# Editing a minibinder against a DUF559 domain-containing protein

The target is a DUF559 domain-containing protein: MPGSFSRKPEQTRRARELRQSASRTERRLWPLLSRGQMGASFRRQHPVGPYFLDYYCPSLKLAVEVDGDWHDEAADARRDAFLASKHITVLRIPVSHIDDSLAAVADRIRREVELRLRQKD

The starting minibinder is: MRRRERSEEEEEELERRYRERVQRAIEFAKRLREEALEAGVGEELLYLVEQSINSLERQRDWPLEDFDEENLRMREEVLRRLKEEFERRVR

This is the structural model for those sequences.
């Protein structure tokens, strides 16, 4: 579904609500990722080609994305194919997981970073 | 450590400048979206322009210590490239 092009009020309002919730949740996660705390440097809202990654570690080619429950599957597939062609792995984290436990999410991200650091050796 | 403190006046001015620059980028992207809709250039370009708007609106709410001049420049470059792509499609 083309999100912002919809004229149906209920769909437009719901899409906006999901984007706003993801934005607020994104802010909660950044203090845990910044300043190399996970063992790797992340950048926020980093452009790769025409896309923006919520958090991206260039040295590990690892993106962390905070996702609402609503997805446009066709657009996501194009984005995923592009990122895969750049050898970028995307760790997608639903907003609900962050709401349930920010600490568990941080641990999940740290484990992924550690895995990739071992593979780089 | 106090060596790096800016005056409150200097910090307020930097924040105003940064937020104005982000807002100008948002307005540019919204104008591009309107132009692309009027020209009927297809959903791929519109999706990418919308992605830029969403990303910039998130940055608008960042505290001053989180603003990154290089990141904003890169986002402005993405918009420039999208505008160029739009112009190629309507040529």
């Amino acid at each position: 579904m083309p999100g912002s092009f919809s004229r149906k009020p209920e769909q437009t309002r719901r899409a906006r609500e999901l984007r706003q919730s993801a934005s607020r949740t994104e802010r909660r996660l950044w203090p845990l990722l910044s300043r190399g705390q996970m063992g790797a440097s992340f950048r926020r809202q980093h452009p790769v080609g025409p896309y923006f990654l919520d958090y991206y570690c260039p040295s590990l080619k690892l993106a962390v994305e905070v996702d609402g429950d609503w997805h446009d599957e066709a657009a996501d597939a194009r984005r995923d194919a592009f990122l895969a062609s750049k050898h970028i792995t995307v760790l997608r984290i639903p907003v609900s997981h962050i709401d349930d436990s920010l600490a568990a999410v941080a641990d999940r991200i740290r484990r992924e970073v550690e895995l990739r650091l071992r593979q780089k050796d | 450590m106090r060596r790096r403190e800016r005056s409150e006046e200097e910090e307020e001015e930097l924040e105003r400048r940064y937020r104005e620059r982000v807002q100008r980028a948002i307005e540019f992207a919204k104008r591009l979206r309107e132009e692309a809709l009027e020209a009927g250039v297809g959903e791929e370009l519109l999706y990418l322009v919308e992605q830029s708007i969403n990303s910039l609106e998130r940055q608008r709410d960042w505290p001053l210590e989180d603003f990154d001049e290089e990141n904003l420049r890169m986002r402005e470059e993405v918009l420039r490239r999208l505008k160029e792509e739009f112009e190629r499609r309507v040529r």

All structures and binding outcomes here are computed predictions, and none has been measured in an experiment.

1. After R58E+D66E+D68F, the binder is predicted to hold the target more loosely than the starting design, our first baseline. Binder Arg58, on helix 2, forms salt bridges with target Glu26 and Asp54, while binder Asp66, in a loop, pairs with target Arg44. Binder Asp68 has no lasting contact. Placing glutamate beside two acids is a plausible source of repulsion, but the variant has no reliable docked position to inspect, and the edits cannot be separated. All three are dropped.

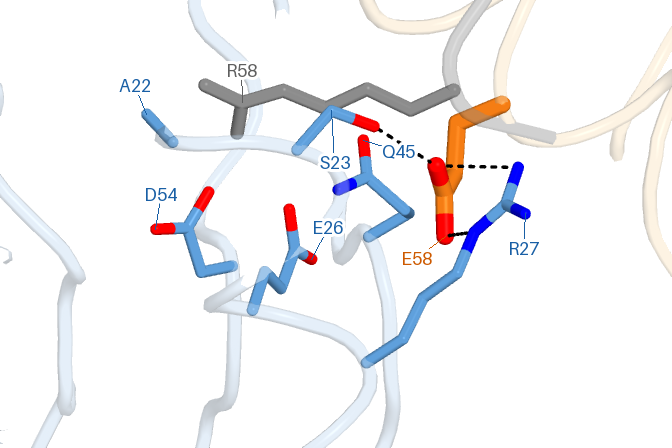
R58E near target Glu26, Gln45 and Asp54, with the old side chain in gray, the new one in orange and target residues in blue. Only one of the repeated predictions is pictured each time, with dashes for its possible hydrogen bonds; the text follows the consensus of the predictions, so the two can differ.

2. The N54Y+W62Q+D66K variant's predicted affinity decreases, and its placement on the target becomes uncertain. Binder Asn54 has no stable partner to lose, but Trp62 lies against target Arg44 and Gln45. Glutamine gives up that broad aromatic surface, and lysine at 66 puts a positive charge where an acid paired with target Arg44. Either could loosen the loop's hold, and the baseline stands.

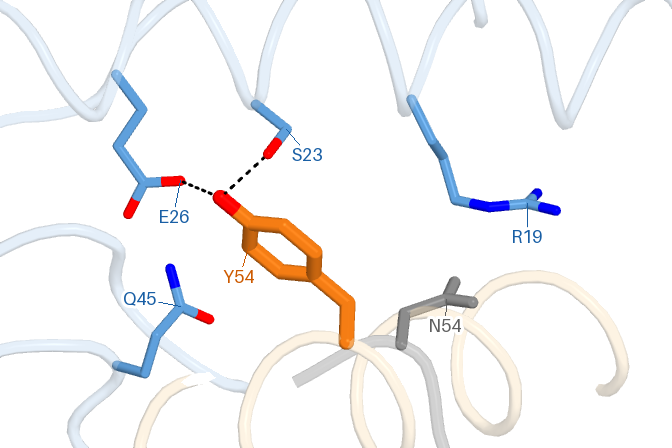
N54Y, shown with target Arg19, Ser23, Glu26 and Gln45.

3. The R58K variant's modelled affinity rises above the baseline's. Binder Lys58 keeps the salt bridges to target Glu26 and Asp54 and also rests against target Gln45. Lysine carries the same charge as arginine on a smaller head group, which may fit more comfortably among these residues. This variant becomes the baseline.

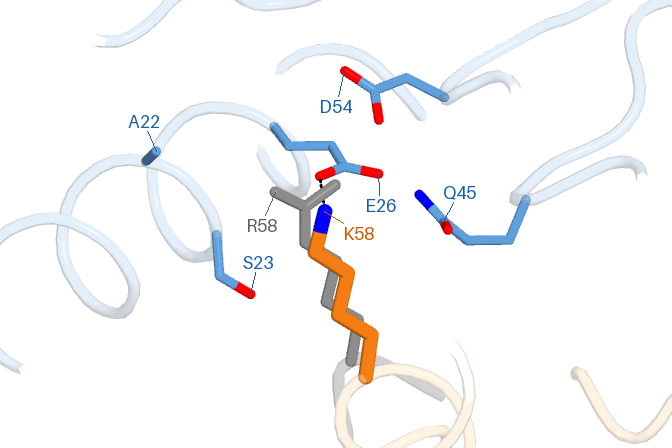
R58K among target Glu26, Gln45 and Asp54.

4. In the model, Y47L+S55F+K58Y leaves the binder far worse at binding, with no convincing docked arrangement. In the baseline, binder Tyr47 touches target Tyr51 and Ala75, and binder Ser55 hydrogen-bonds to target Gln45 while sitting against Phe52. Phenylalanine cannot make that bond, and tyrosine at 58 cannot replace lysine's salt bridges. Trading these polar contacts for bulky rings is a likely cause, and the edits are discarded.

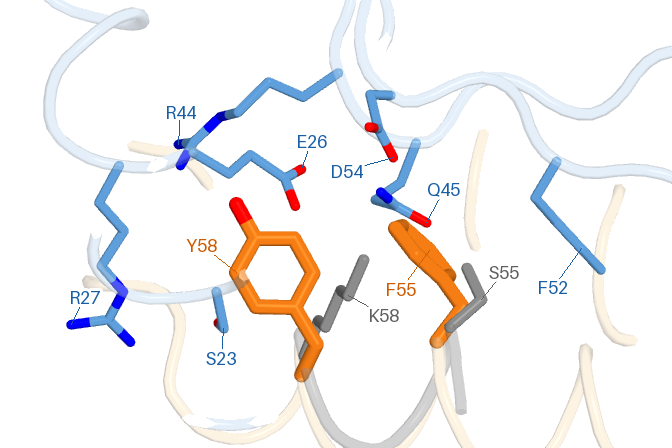
K58Y and S55F near target Glu26, Gln45, Phe52 and Asp54, with the variant laid onto the earlier design's pose.

5. After Y47L+N54F+S55G, the binder is expected to grip far more loosely than the baseline, which stays. Binder Leu47 still reaches target Ala75, and Phe54 leans on target Arg19, but Gly55 loses serine's contacts with target Gln45 and Phe52. The binder shifts: its Lys58 meets target Ser23, its Val78 meets target Pro50, and its Arg75 bonds to the side chain of target Gln45 instead of the backbone. The new contacts apparently fail to compensate, with the loss of Ser55 a leading suspect.

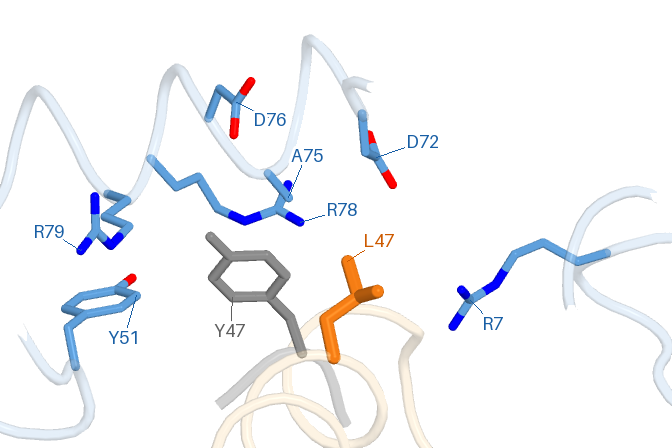
Y47L, shown with target Tyr51, Ala75, Asp76 and Arg79.

6. The Y47F+L48M+K58Y variant's computed affinity falls sharply, and no dependable complex emerges. The first two edits are fairly conservative: binder Tyr47 loses its hydroxyl, and Leu48, which covers target Pro50 and Tyr51, stays hydrophobic. K58Y again removes the positive charge facing target Glu26 and Asp54. That makes it the likeliest culprit, although it is not tested alone. None of these edits is kept.

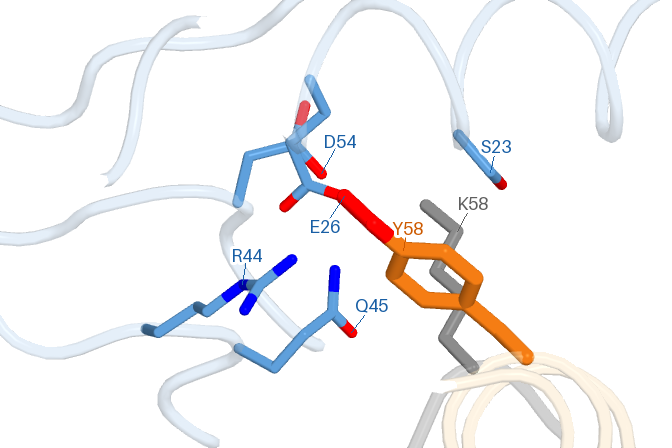
K58Y beside target Glu26, Gln45 and Asp54.

7. The L48K+R75K+V78N variant's predicted affinity stays about level with the baseline's. Binder Lys48 keeps contact with target Pro50 but loses Tyr51. On helix 3, binder Lys75 preserves arginine's hydrogen bond to the target Gln45 backbone and its contact with Phe52, while binder Asn78 swaps packing against Phe52 for a bond to the target Gly49 backbone. Binder Gln51 and Asp66 also pick up target Phe52 and Trp30, respectively. Gains and losses seem to cancel, and the baseline is unchanged.

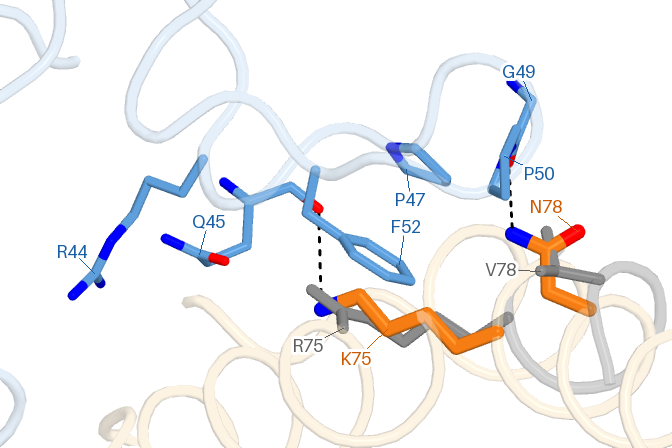
R75K and V78N near target Gln45, Gly49 and Phe52.

8. In the model, E11D+V41I+S52A appears to make the binder better at binding the target. Binder positions 11, on helix 1, and 41, in a loop, have no persistent target contact before or after. Binder Ser52 only grazes target Phe52, whereas alanine settles against it. A nonpolar methyl group suits an aromatic ring, so this is the most direct explanation, though the other edits could act through the binder's fold. All three enter the baseline.

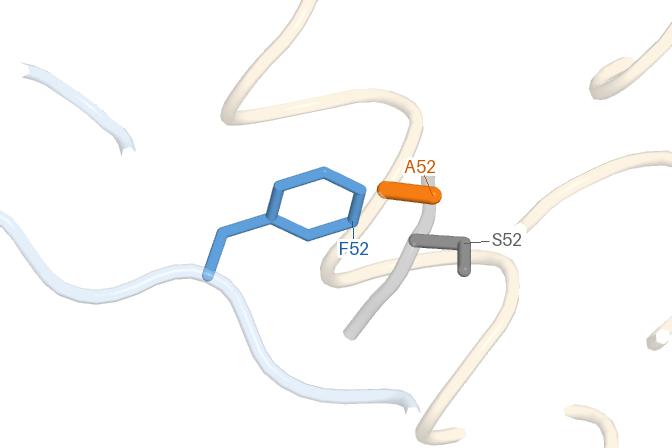
The binder's S52A edit beside target Phe52.

9. After D68Y, the binder's predicted hold is looser than the baseline's. By now, binder Asp68 forms a salt bridge with target Arg43, and tyrosine replaces it with no stable contact. The binder also moves, bringing its Trp62 onto target Glu26 and its Glu65 into a salt bridge with target Arg44, but leaving its Glu43 near the like charge of target Asp72. The lost pairing and possible repulsion may explain the decline. Asp68 stays.

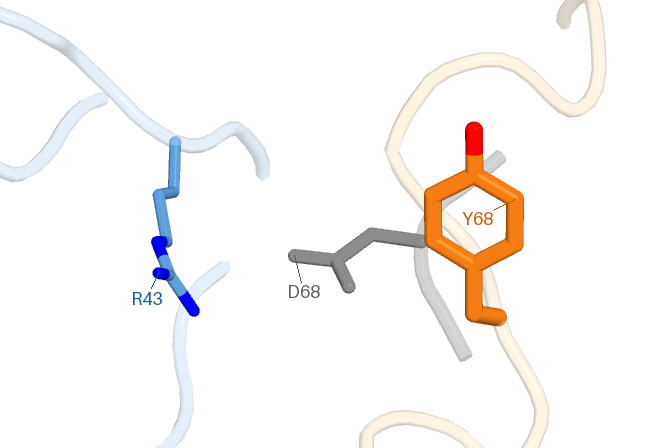
D68Y beside target Arg43.

10. The E43M variant's computed affinity decreases. Binder Glu43, on helix 2, lies against target Phe5 and hydrogen-bonds to its backbone. Methionine might seem a good neighbor for phenylalanine, but it keeps neither contact. This suggests that the polar bond is what holds the side chain against this target loop, and Glu43 is retained.

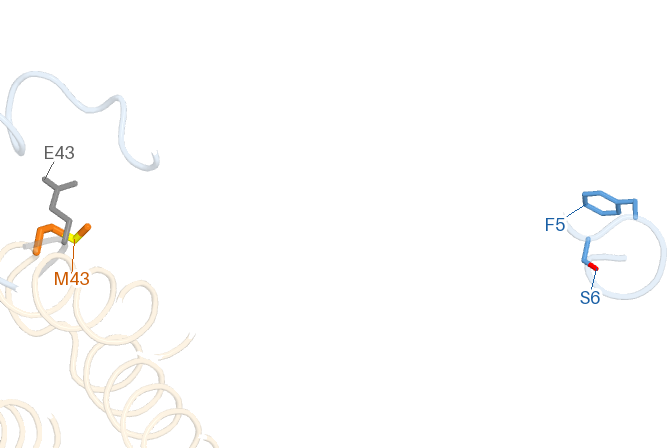
E43M near target Phe5 and Ser6.

11. The E43V+S55K+D66E variant's predicted affinity sinks far below the baseline's. Binder Val43 loses target Phe5, and Glu66 keeps the salt bridge to target Arg44 but loses aspartate's hydrogen bond to target Trp30. Binder Lys55 gains salt bridges to target Asp54 and Glu65 while giving up the hydrogen bond to Gln45. New charge pairs apparently cannot make up for the well-placed hydrogen bonds lost at these positions, and the variant is set aside.

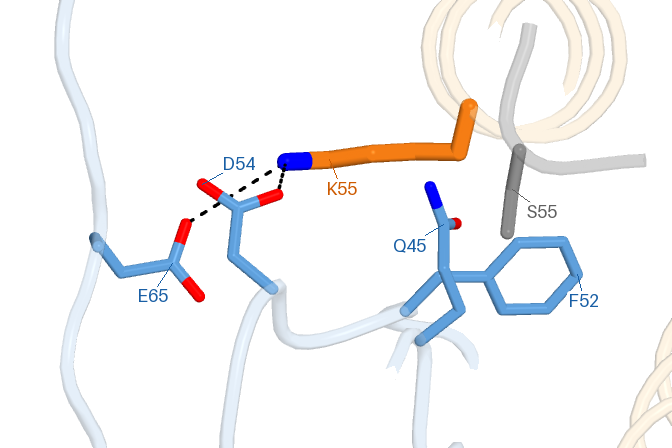
S55K among target Gln45, Phe52, Asp54 and Glu65.

12. As modelled, L48Y+M74L+R75L leaves the binder worse at binding. Binder Tyr48 covers the same target residues as leucine. Binder Leu74 touches target Pro47 but loses methionine's contact with His46, and binder Leu75 keeps target Phe52 but no longer bonds to or touches Gln45. Binder Gln51 gains contact with target Phe52, and Asn71 a hydrogen bond to target His46. The losses on helix 3 may outweigh these gains, though no edit is isolated. The baseline holds.

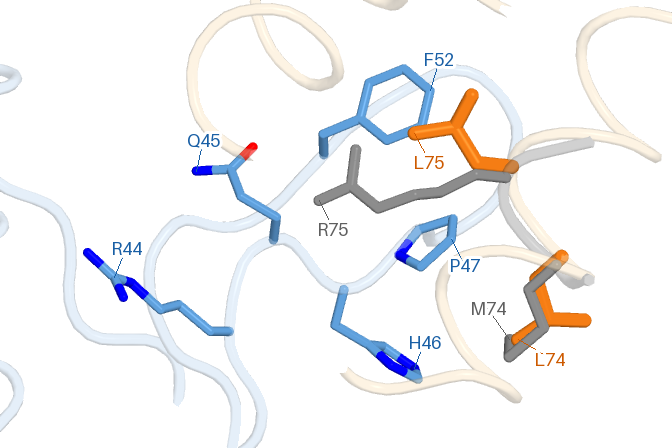
R75L and M74L near target Gln45, His46, Pro47 and Phe52.

13. After N54S, the binder is predicted to hold on about as tightly as the baseline does. Binder Asn54 only brushes target Arg19, and the shorter serine has no regular partner. There seems to be little to lose at this marginal contact, and the edit is not carried forward.

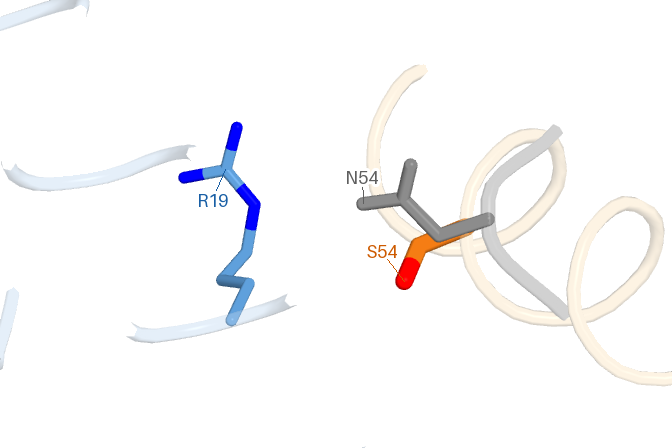
N54S beside target Arg19.

14. The E43Y+L48V+D66N variant's expected affinity drops steeply, and the model cannot place it reliably. The edits remove the binder glutamate that bonds to target Phe5, shorten the leucine over target Pro50 and Tyr51, and neutralize the aspartate paired with target Arg44. Weakening several separate footholds at once could account for the size of the drop. All three edits are rejected.

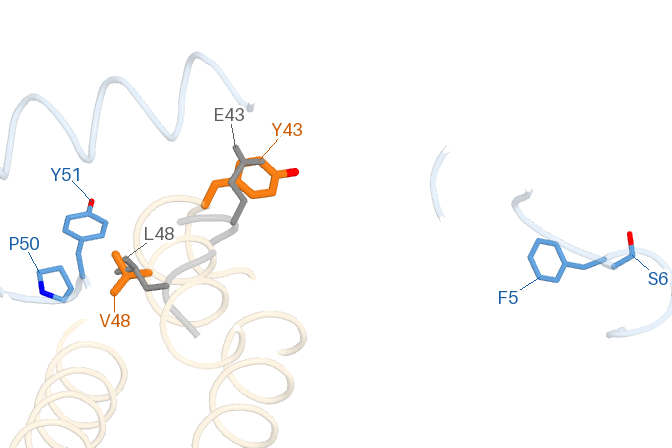
L48V and E43Y, shown with target Phe5, Ser6, Pro50 and Tyr51.

15. The Y47T variant's modelled affinity stays roughly level with the baseline's. Binder Tyr47 rests on target Ala75, and threonine gives up that contact at no clear cost. The ring therefore looks dispensable, which hints that the large losses in variants 4, 5 and 6 owe more to edits at other positions. The baseline keeps Tyr47.

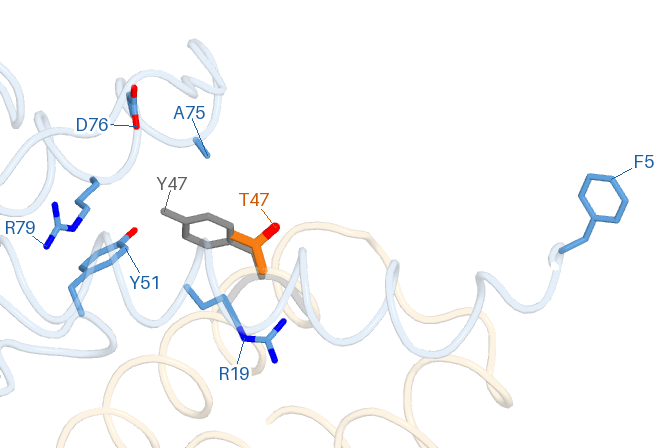
Y47T near target Tyr51, Ala75, Asp76 and Arg79.

16. In the model, V22L+W62Y+R75A appears to improve binding. Binder position 22, on helix 1, has no lasting target contact either way. Binder Tyr62 loses tryptophan's contact with target Gln45 but still lies against Arg44 and adds a hydrogen bond to it. Binder Ala75 keeps target Phe52 while letting go of Gln45. Elsewhere, binder Gln59 now touches target Gln45, and binder Asn71 gains hydrogen bonds to target Arg43 and His46. The tyrosine hydroxyl and the room freed at 75 may both help, and the three edits join the baseline together.

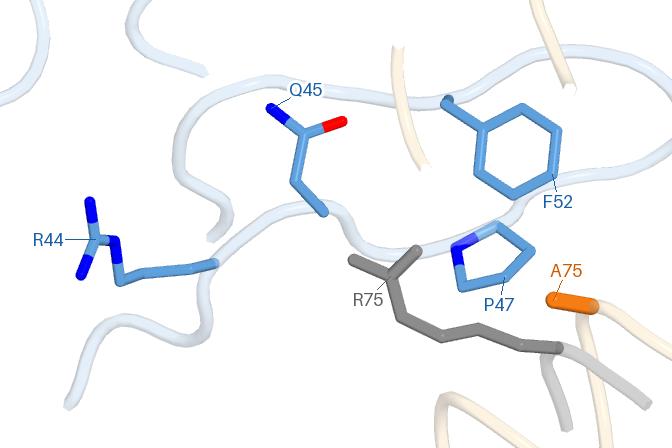
R75A near target Arg44, Gln45, Pro47 and Phe52.

17. After E44F, the binder's computed grip is about the same as the baseline's. Binder Glu44, on helix 2, forms a salt bridge with target Arg78. Phenylalanine lies against that arginine instead, and binder Asn71 adds packing against target His46. Arginine can partner either an acid or an aromatic ring, and here the exchange seems even. The edit is not adopted.

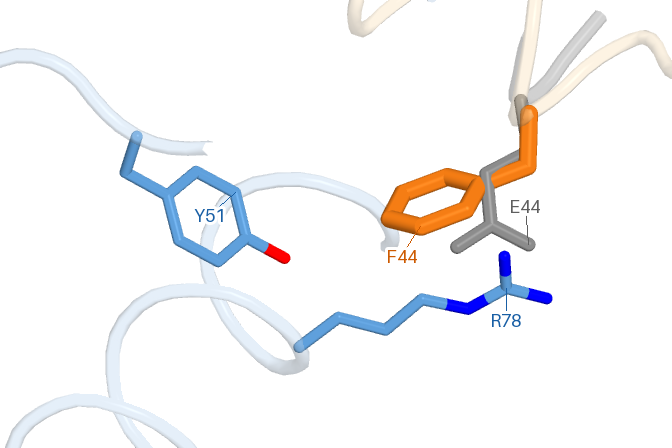
E44F beside target Tyr51 and Arg78.

18. The Y62W+A75K+V78I variant's predicted affinity decreases. Binder Trp62 regains target Gln45 but loses the hydrogen bond to Arg44, binder Lys75 restores the bond to the Gln45 backbone, and binder Ile78 keeps target Phe52 while trading Pro50 for Pro47. Helix 2 gains some packing, but binder Gln59 leaves target Gln45, Asp66 stops resting on target Trp30, and Asn71 loses its bond to target Arg43. This partly undoes variant 16, suggesting that the bonds to target Arg43 and Arg44 matter more than the recovered contacts. The baseline stays.

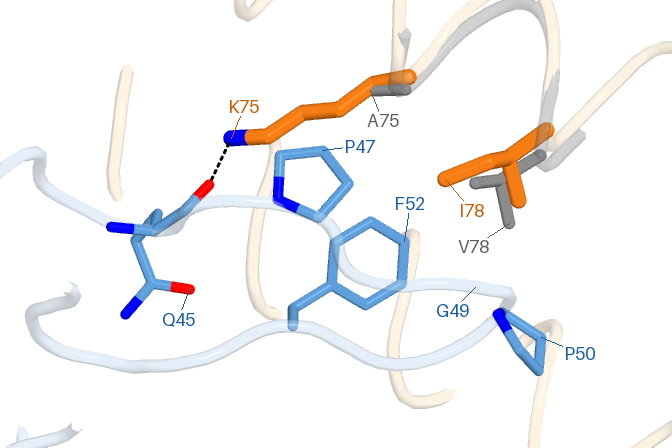
V78I and A75K near target Gln45, Pro47, Pro50 and Phe52.

The best design overall is variant 16, which carries E11D+V22L+V41I+S52A+R58K+W62Y+R75A and is predicted to bind far better than the start, with a confidently modelled interface.

Its sequence is: MRRRERSEEEDEELERRYRERLQRAIEFAKRLREEALEAGIGEELLYLVEQAINSLEKQRDYPLEDFDEENLRMAEEVLRRLKEEFERRVR

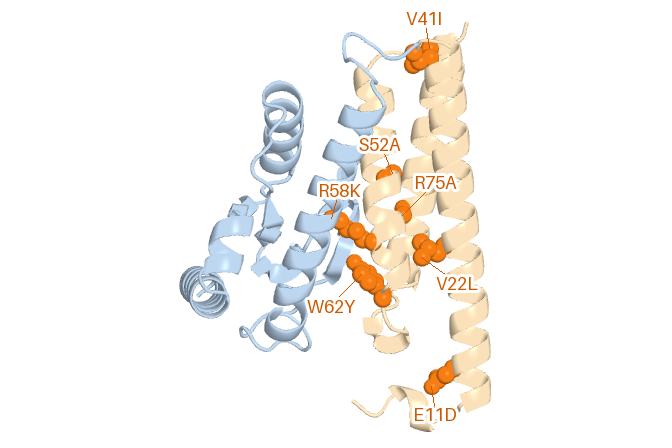
The whole final complex, with the target in pale blue, the binder in pale orange and side chains that differ from the start as orange spheres.

Against this target, the predictions favor a binder that surrounds the stretch from target Arg43 to Asp54. On binder helix 2, they favor a positive charge at 58 facing target Glu26 and Asp54, with lysine preferred to arginine, and a small polar serine at 55 bonding to target Gln45. In the binder's loop, they favor Asp66 against target Arg44 and Trp30, Asp68 against target Arg43, and Tyr62 against target Arg44. On helix 3, binder Asn71 hydrogen-bonds along target residues 43 to 46.

The target's nonpolar patch of Pro47, Pro50, Tyr51 and Phe52 is best met, in these predictions, by small to medium hydrophobic side chains: binder Leu48, Ala52, Met74, Ala75 and Val78. The support for Ala52, Tyr62 and Ala75 comes only from combined edits. Binder positions 44, 47 and 54 look more forgiving, each tolerating the single edit tried there.

The predictions disfavor tyrosine at binder position 68 and methionine at 43, even though Glu43 is not among the final design's steady contacts. Every variant that removes the positive charge at 58, replaces Ser55 or alters Asp66 is also predicted to bind worse. Those changes always come with other edits, but the pattern favors keeping these charge pairs and hydrogen bonds intact and avoiding bulky rings in their place.